# A nanobody against a CopG ribbon-helix-helix protein

The target was a ribbon-helix-helix CopG domain-containing protein from Actinomycetes, possibly just one domain of it.

Target sequence: MSSTERTSERPAVADRVNVALIAEAVEALGKLQERTGLKKVDLVNRALLVYEFVDAELRAGNQVVLRDPEGRDQLVKIFL

Starting nanobody: QVQLVESGGGLVQPGRSLRLSCAASGYSFRGAPLAWYRQAPGKQRELVASILIDIIEVYADSVKGRFTISRDNGKNTVYLQMNSLKPEDTAVYYCNVDRTDYWGQGTQVTVSS

Modelled complex:
């Protein structure tokens, strides 16, 4: 068994959009690129999937909670 | 060179309200995460509330529904509205900008009969 082929994980393009970003979004994008090394297109696609997940959970009546390393809960209010 | 000045604390009875303010100089709040922390005697400083971006606020479970964080970028000021105060809210309250190590003197809040 000499090698295992790795398939591409990047999905095929299904649509393209042209958007104007506000300054805060540009700053967030820059921070994410620095932290992750991902391209802008990958970050935007991931951001939409995360947004849709959170939106669905909140509409279902769930809460978003951050639990710190000491086990204390912090309730997150998101105004979607 | 960043200066943070907290104000608005005081001695109040349980159930009352206070509004804390934090003015910054040498640093613009625009785009930065803003937070309030508190430290009771003998305890570690803990997060009370933060604004991460315009649409995301985070609250300690113990203060949710009672405290509201807000900001005024034009005045370079962050606020903490504290309603239905309890003795357990007694602490020195500090603001923080952009998760830096810069801390002001804080403002004392004492809730006691």
């Amino acid at each position: 068994m000499s090698s295992t082929e790795r398939t591409s994980e990047r999905p095929a393009v299904a649509d393209r959009v042209n958007v104007a970003l506000i300054a805060e979004a540009v700053e967030a994008l820059g921070k994410l690129q620095e932290r992750t090394g991902l391209k802008k297109v990958d970050l935007v696609n991931r951001a939409l999937l995360v947004y849709e997940f959170v939106d669905a959970e909140l509409r279902a009546g769930n809460q978003v909670v951050l639990r710190d390393p000491e086990g204390r809960d912090q309730l997150v209010k998101i105004f979607l | 060179q960043v200066q943070l000045v907290e104000s608005g604390g005081g001695l109040v009875q349980p159930g009352r309200s206070l509004r804390l303010s934090c003015a910054a100089s040498g640093y613009s709040f625009r785009g930065a995460p803003l937070a309030w922390y508190r430290q009771a005697p003998g305890k570690q400083r803990e997060l009370v509330a933060s604004i991460l971006i315009d649409i995301i606020e985070v609250y300690a479970d113990s203060v949710k529904g009672r405290f509201t964080i807000s900001r005024d970028n034009g005045k370079n000021t962050v606020y903490l509205q504290m309603n239905s105060l309890k003795p357990e809210d007694t602490a020195v309250y500090y603001c923080n900008v952009d998760r830096t190590d810069y801390w002001g003197q804080g403002t004392q809040v004492t809730v006691s009969s």

The site centred on a target strand that paired with the nanobody's CDR2 and adjoining framework. Binder residues Ile55, Glu57, Tyr59 and Asp61 made main-chain hydrogen bonds to target Phe79, Lys77, Leu75 and Asp73, respectively, and binder Glu46 formed a salt bridge with target Arg72. Nearby lay a target helix carrying Glu24, Glu27 and Lys31. Numbering runs sequentially along each chain and follows no antibody scheme.

All structures and outcomes here were computed, and none was tested experimentally. Each variant was built on the best design so far, the incumbent.

## The CDR loops and the paired strand

The first variant, D98E, lengthened a CDR3 aspartate that had no lasting contact with the target. Predicted binding was essentially unchanged, and the starting design stayed. Glu98 did not engage the target either, and a salt bridge that appeared between binder Arg30 and target Glu24 brought no evident benefit.

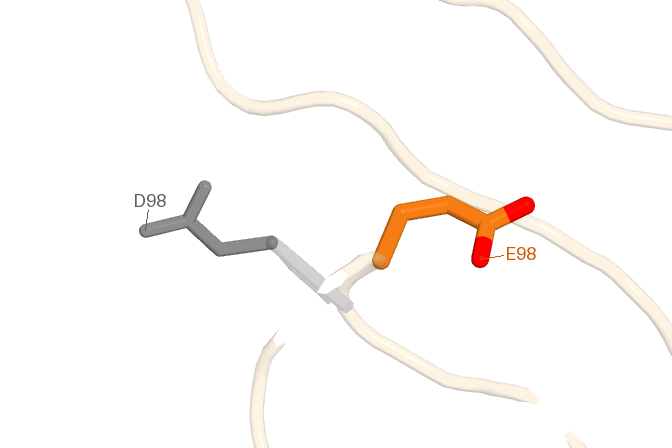
D98E, with the old binder laid onto the new pose, the old side chain gray and the new one orange; target residues, blue in close-ups, are too distant to be drawn here. The close-ups each come from a single predicted structure, whose polar contacts are dashed; the description keeps to bonds found in a majority of the models.

G31K, I55V and Y59W came together. In CDR1, Gly31 had grazed target Glu24, while the side chains of Ile55 and Tyr59 had rested on target Phe79 and Lys77. The combination was predicted to impair binding. The variant could not be placed reliably on the target, leaving no contacts to show which mutation was responsible.

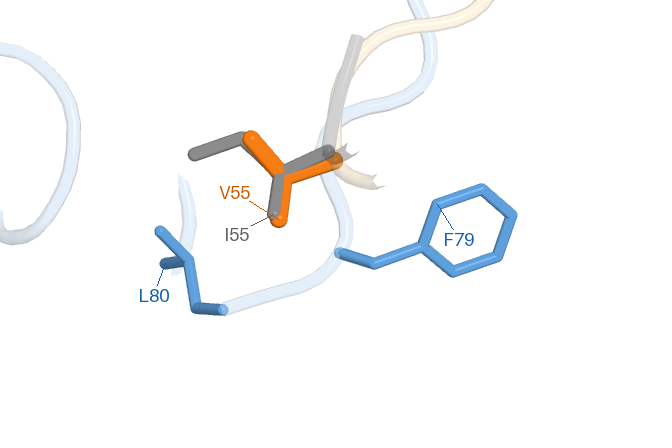
I55V beside target Phe79 and Leu80.

The next variant combined G31S, I55P and I56F, changing the same glycine and the isoleucines that lay against target Phe79 and Ile78. This too was predicted to impair binding, and its position on the target was uncertain. Proline lacks an amide hydrogen and could have disturbed the strand pairing, although its effect was not separated from the others here.

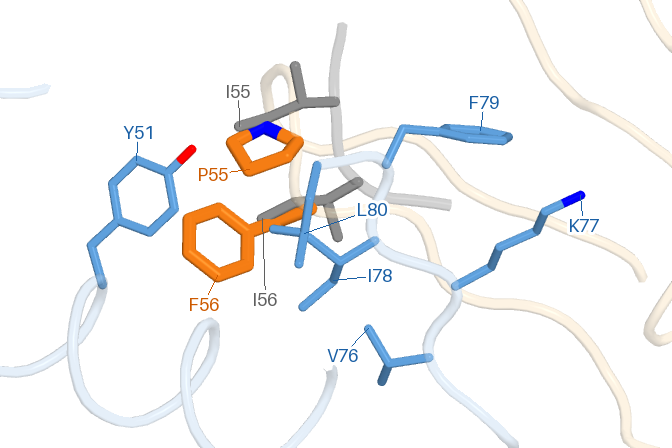
I55P and I56F with target Tyr51 and the stretch from Val76 to Leu80.

I56E, E57Y and Y59K replaced side chains that had touched target Ile78, Phe79 and Lys77, respectively. Together they impaired predicted binding, and no dependable complex emerged. A carboxylate beside a hydrophobic isoleucine and a lysine facing another lysine were both plausible liabilities.

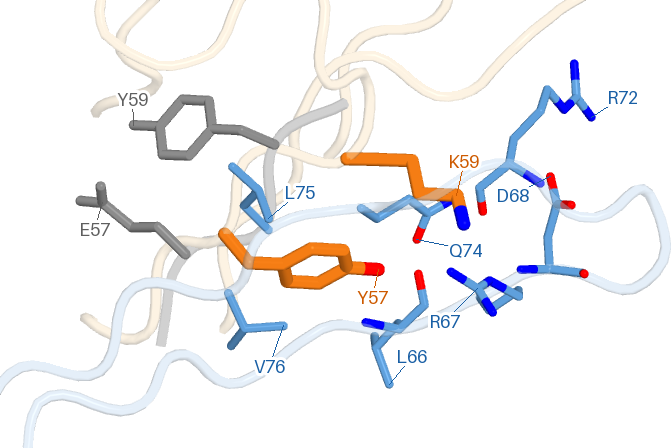
E57Y and Y59K laid onto the earlier design's pose, with target residues including Gln74, Leu75 and Val76.

G31S was then made alone, at the glycine that skimmed target Glu24. It was predicted to leave binding about the same and was not kept. Ser31 did form a hydrogen bond to target Glu27, but such a bond may gain little over those both groups already make with water.

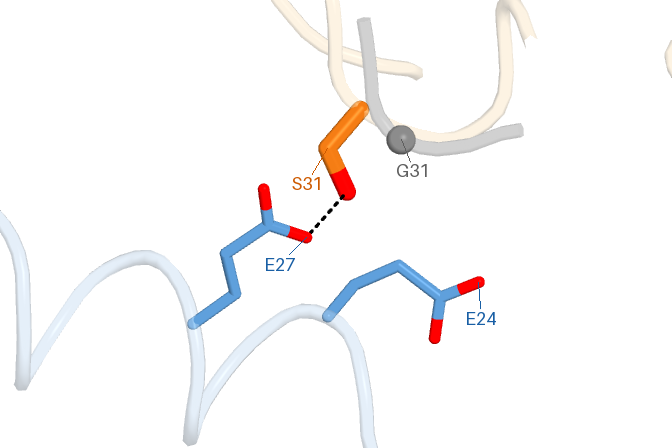
G31S near target Glu24 and Glu27.

I56R put a long, charged side chain where isoleucine had leaned on target Ile78. The prediction was impaired binding, with no trustworthy placement of the nanobody. Loss of a compact hydrophobic contact was a likely cause, consistent with the earlier variants carrying glutamate or the bulkier phenylalanine here.

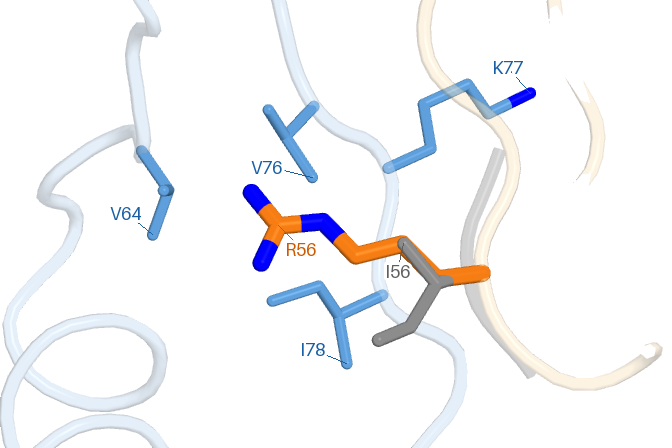
I56R laid onto the earlier design's pose, with target Val64, Val76, Lys77 and Ile78.

## CDR2 between helix and strand

D54S removed the charge from a CDR2 residue that had made no persistent target contact. It was predicted to improve binding, and the variant became the incumbent. Ser54 hydrogen-bonded to target Glu24 through both its backbone and its side chain. The aspartate had probably been repelled by that glutamate, whereas a small, neutral donor could sit beside it.

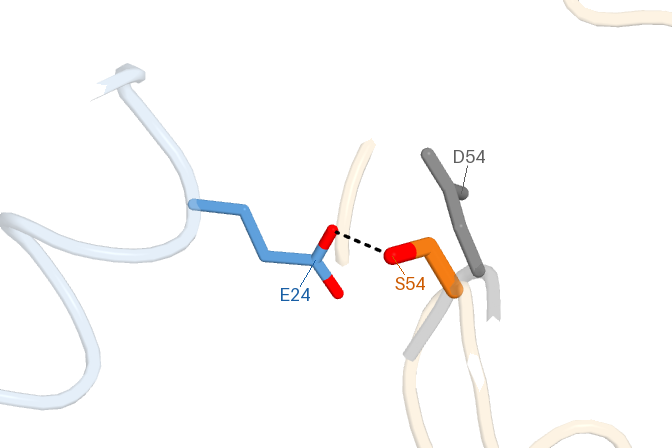
D54S beside target Glu24.

With Ser54 in place, I55P was tried alone. Ile55 had held target Phe79 through both a main-chain hydrogen bond and side-chain contact. Proline was predicted to impair binding severely, and no reliable arrangement was found. Its ring removes the backbone donor and restricts the chain's geometry, so it probably undid this end of the strand pairing.

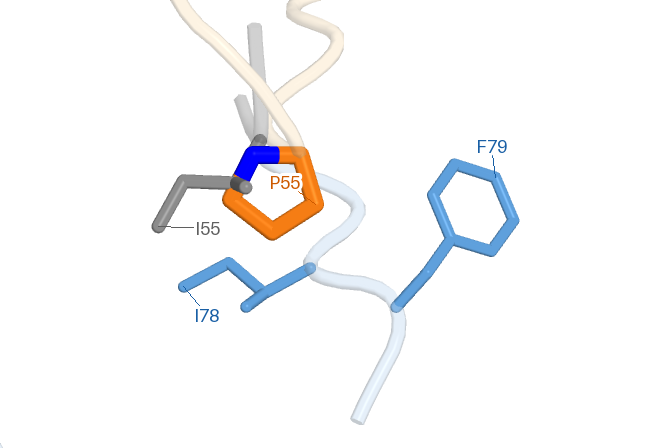
I55P with target Ile78 and Phe79.

Y59G stripped the side chain from a residue that had paired with the backbone of target Leu75 and laid its ring along Lys77. Predicted binding was greatly impaired, and the nanobody had no well-defined position. Glycine can still make main-chain bonds, so the likely costs were the lost contact with target Lys77 and a more flexible strand.

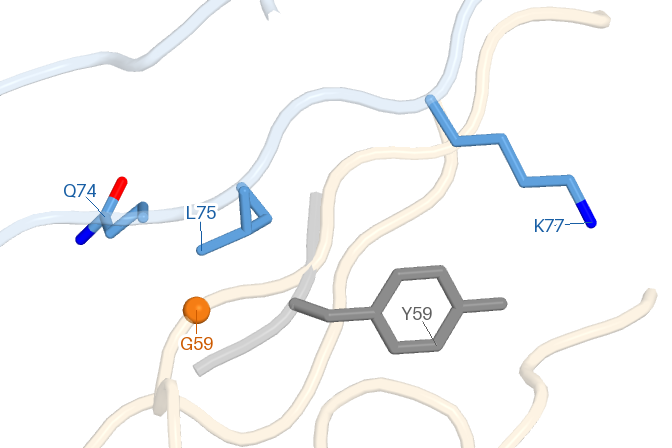
Y59G laid onto the earlier design's pose, with target Gln74, Leu75 and Lys77.

I53W enlarged a CDR2 residue that had only brushed target Glu24. The mutation was predicted to improve binding and was carried forward with Ser54. Trp53 lay across target Glu24, Glu27, Ala28 and Lys31. Although this helix face is charged, the alanine and the aliphatic stems of its neighbours offer a nonpolar patch, which the broad indole apparently covered where isoleucine fell short.

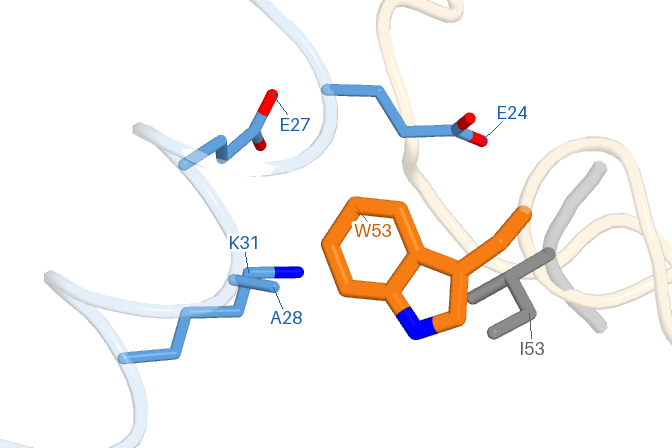
I53W with target Glu24, Glu27, Ala28 and Lys31.

## The strand side chains and CDR1

I55N, E57G and Y59H all altered residues paired with the target backbone. The side chains of Ile55 and Glu57 had met target Phe79, and that of Tyr59 had met Lys77. This set was predicted to impair binding sharply and gave no credible complex. Thinning the contacts around Phe79 while putting glycine in mid-strand may have loosened the pairing, but the blame could not be apportioned.

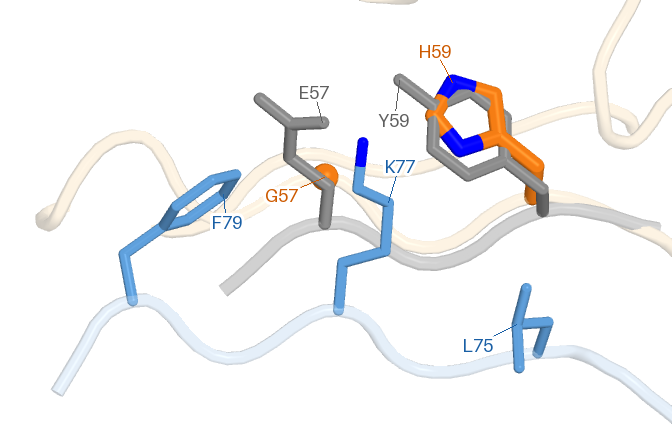
E57G and Y59H laid onto the earlier design's pose, with target Leu75, Lys77 and Phe79.

G31S, I55R and Y59R followed. Binder Gly31 by now lightly touched target Glu27 and Lys31, while Ile55 and Tyr59 still sat against target Phe79 and Lys77. The variant was predicted to impair binding greatly. Both arginines kept their main-chain bonds, Arg55 added a hydrogen bond to the backbone of target Phe79, and Ser31 contacted target Glu24 and bonded to Glu27. However, the side-chain packing against Phe79 and Lys77 disappeared, binder Trp53 lost target Lys31, and binder Asp61 pressed against the like-charged target Asp73. This suggested that backbone pairing was insufficient without well-fitted side chains around it.

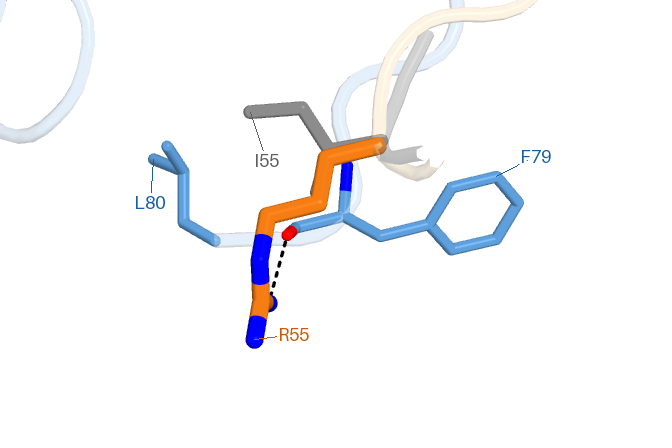
I55R beside target Phe79 and Leu80.

G31F, V58I and Y59E changed that same glycine, a valine lying against target Gln74 and Val76, and the tyrosine over target Lys77. Together they were predicted to improve binding, and all three passed into the incumbent. Phe31 covered target Ala23, Glu24 and Glu27. Glu59 retained the main-chain bond to target Leu75, lay against Leu75 and Lys77, and formed a salt bridge with the lysine. Ile58 kept only target Gln74, while in the framework Asp61 gained packing with target Asp73 and Lys64 lost it with Leu75. The added helix coverage and the charge pair were both plausible contributors, but neither was tested alone.

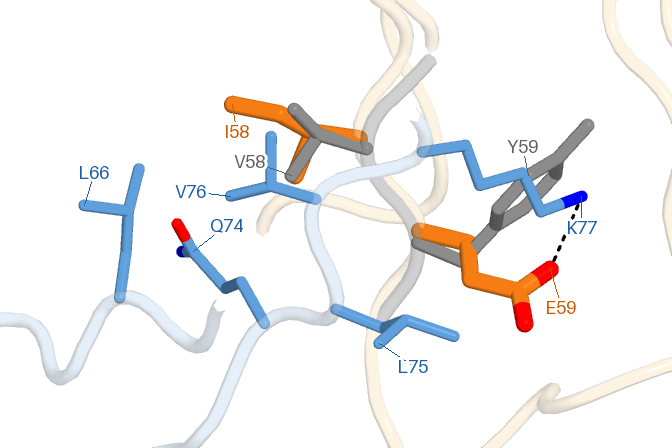
Y59E and V58I with target Leu66 and the stretch from Gln74 to Lys77.

E59D kept the charge but shortened the side chain that had touched target Leu75 and bridged to Lys77. It was predicted to impair binding drastically, and the complex could no longer be modelled with confidence. Charge alone therefore seemed insufficient. Aspartate has less reach and less packing surface than glutamate or tyrosine, and like glycine it is a poor strand former.

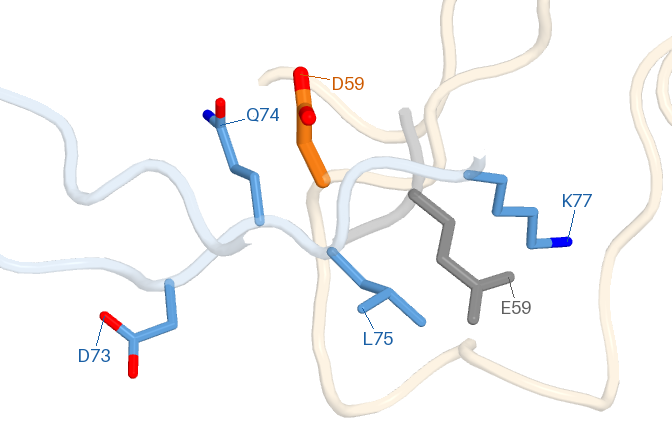
E59D laid onto the earlier design's pose, with target Asp73, Gln74, Leu75 and Lys77.

I55N, now alone, exchanged the isoleucine against target Phe79 for a polar residue of similar size. Predicted binding was heavily impaired, with no convincing placement. Unlike proline, asparagine retains its backbone amide hydrogen, so the result pointed to a need for the hydrophobic, strand-favoring side chain itself.

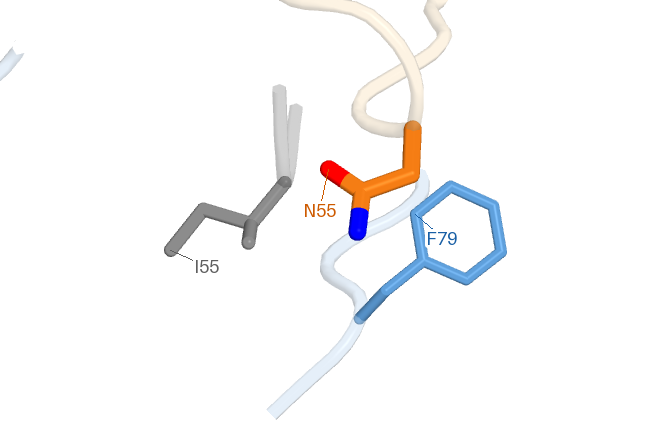
I55N laid onto the earlier design's pose, beside target Phe79.

## The helix face and its neighbours

F31Y, I55S and I56V were made together. Phe31 had covered target Ala23, Glu24 and Glu27, Ile55 had held target Phe79, and Ile56 now made only glancing contact with target Val76, Lys77 and Phe79. The variant was predicted to impair binding severely, and its contacts could not be established. Serine at position 55 was the natural suspect given the asparagine result, so this said little about tyrosine at 31 or valine at 56.

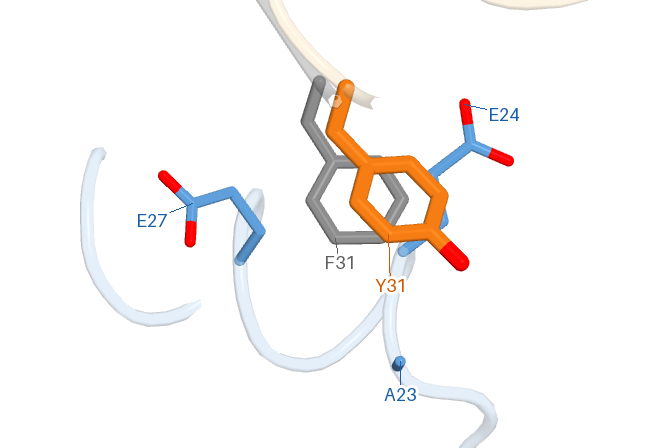
F31Y laid onto the earlier design's pose, with target Ala23, Glu24 and Glu27.

W53Q replaced the indole spanning target Glu24, Glu27, Ala28 and Lys31 with a flexible amide. It was predicted to impair binding, and the incumbent stood. Gln53 scarcely reached target Glu24. Elsewhere, binder Arg30 gained a salt bridge to target Glu27, Ile58 shifted from target Gln74 to Val76, Lys64 regained target Leu75, and Asp61 lost its packing with target Asp73. These adjustments apparently could not replace the ring's coverage of the helix.

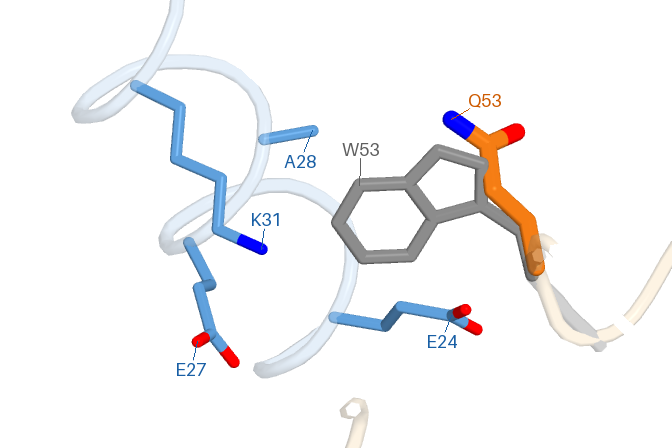
W53Q with target Glu24, Glu27, Ala28 and Lys31.

## The whole interface

The best design carried G31F, I53W, D54S, V58I and Y59E. It was predicted to bind far better than the starting nanobody, although confidence in its modelled interface was only moderate.

Final nanobody: QVQLVESGGGLVQPGRSLRLSCAASGYSFRFAPLAWYRQAPGKQRELVASILWSIIEIEADSVKGRFTISRDNGKNTVYLQMNSLKPEDTAVYYCNVDRTDYWGQGTQVTVSS

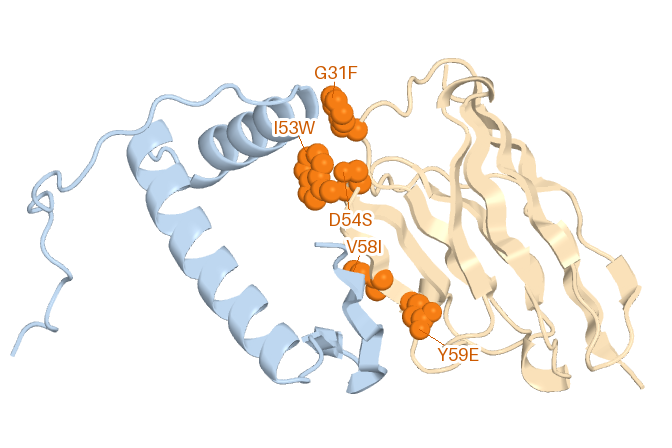
The final complex, with the target pale blue, the binder pale orange and the side chains that differ from the start as orange spheres.

The predictions favored a binder that paired with the target strand through positions 55, 57, 59 and 61 while also covering the neighbouring helix. Along the strand, they favored hydrophobic isoleucine at 55 against target Phe79, and a side chain at 59 long enough to lie along target Lys77, either tyrosine or the salt-bridging glutamate. Binder Glu57 also flanked Phe79, and framework Glu46 and Leu47 met target Arg72 and Gln74, though none of these three was tested individually. On the helix, the preferences were a broad aromatic at binder position 53 and a small, neutral hydrogen-bond donor at 54 for target Glu24. Binder Phe31 extended that coverage, but was supported only as part of a combination.

The changes to avoid, by these predictions, were proline or polar residues at 55, arginine for the isoleucine at 56, glycine or aspartate at 59, an acid at 54, and glutamine for the tryptophan at 53. Positive charge at 59, facing target Lys77, also looked unfavorable, although it was only tried alongside other mutations.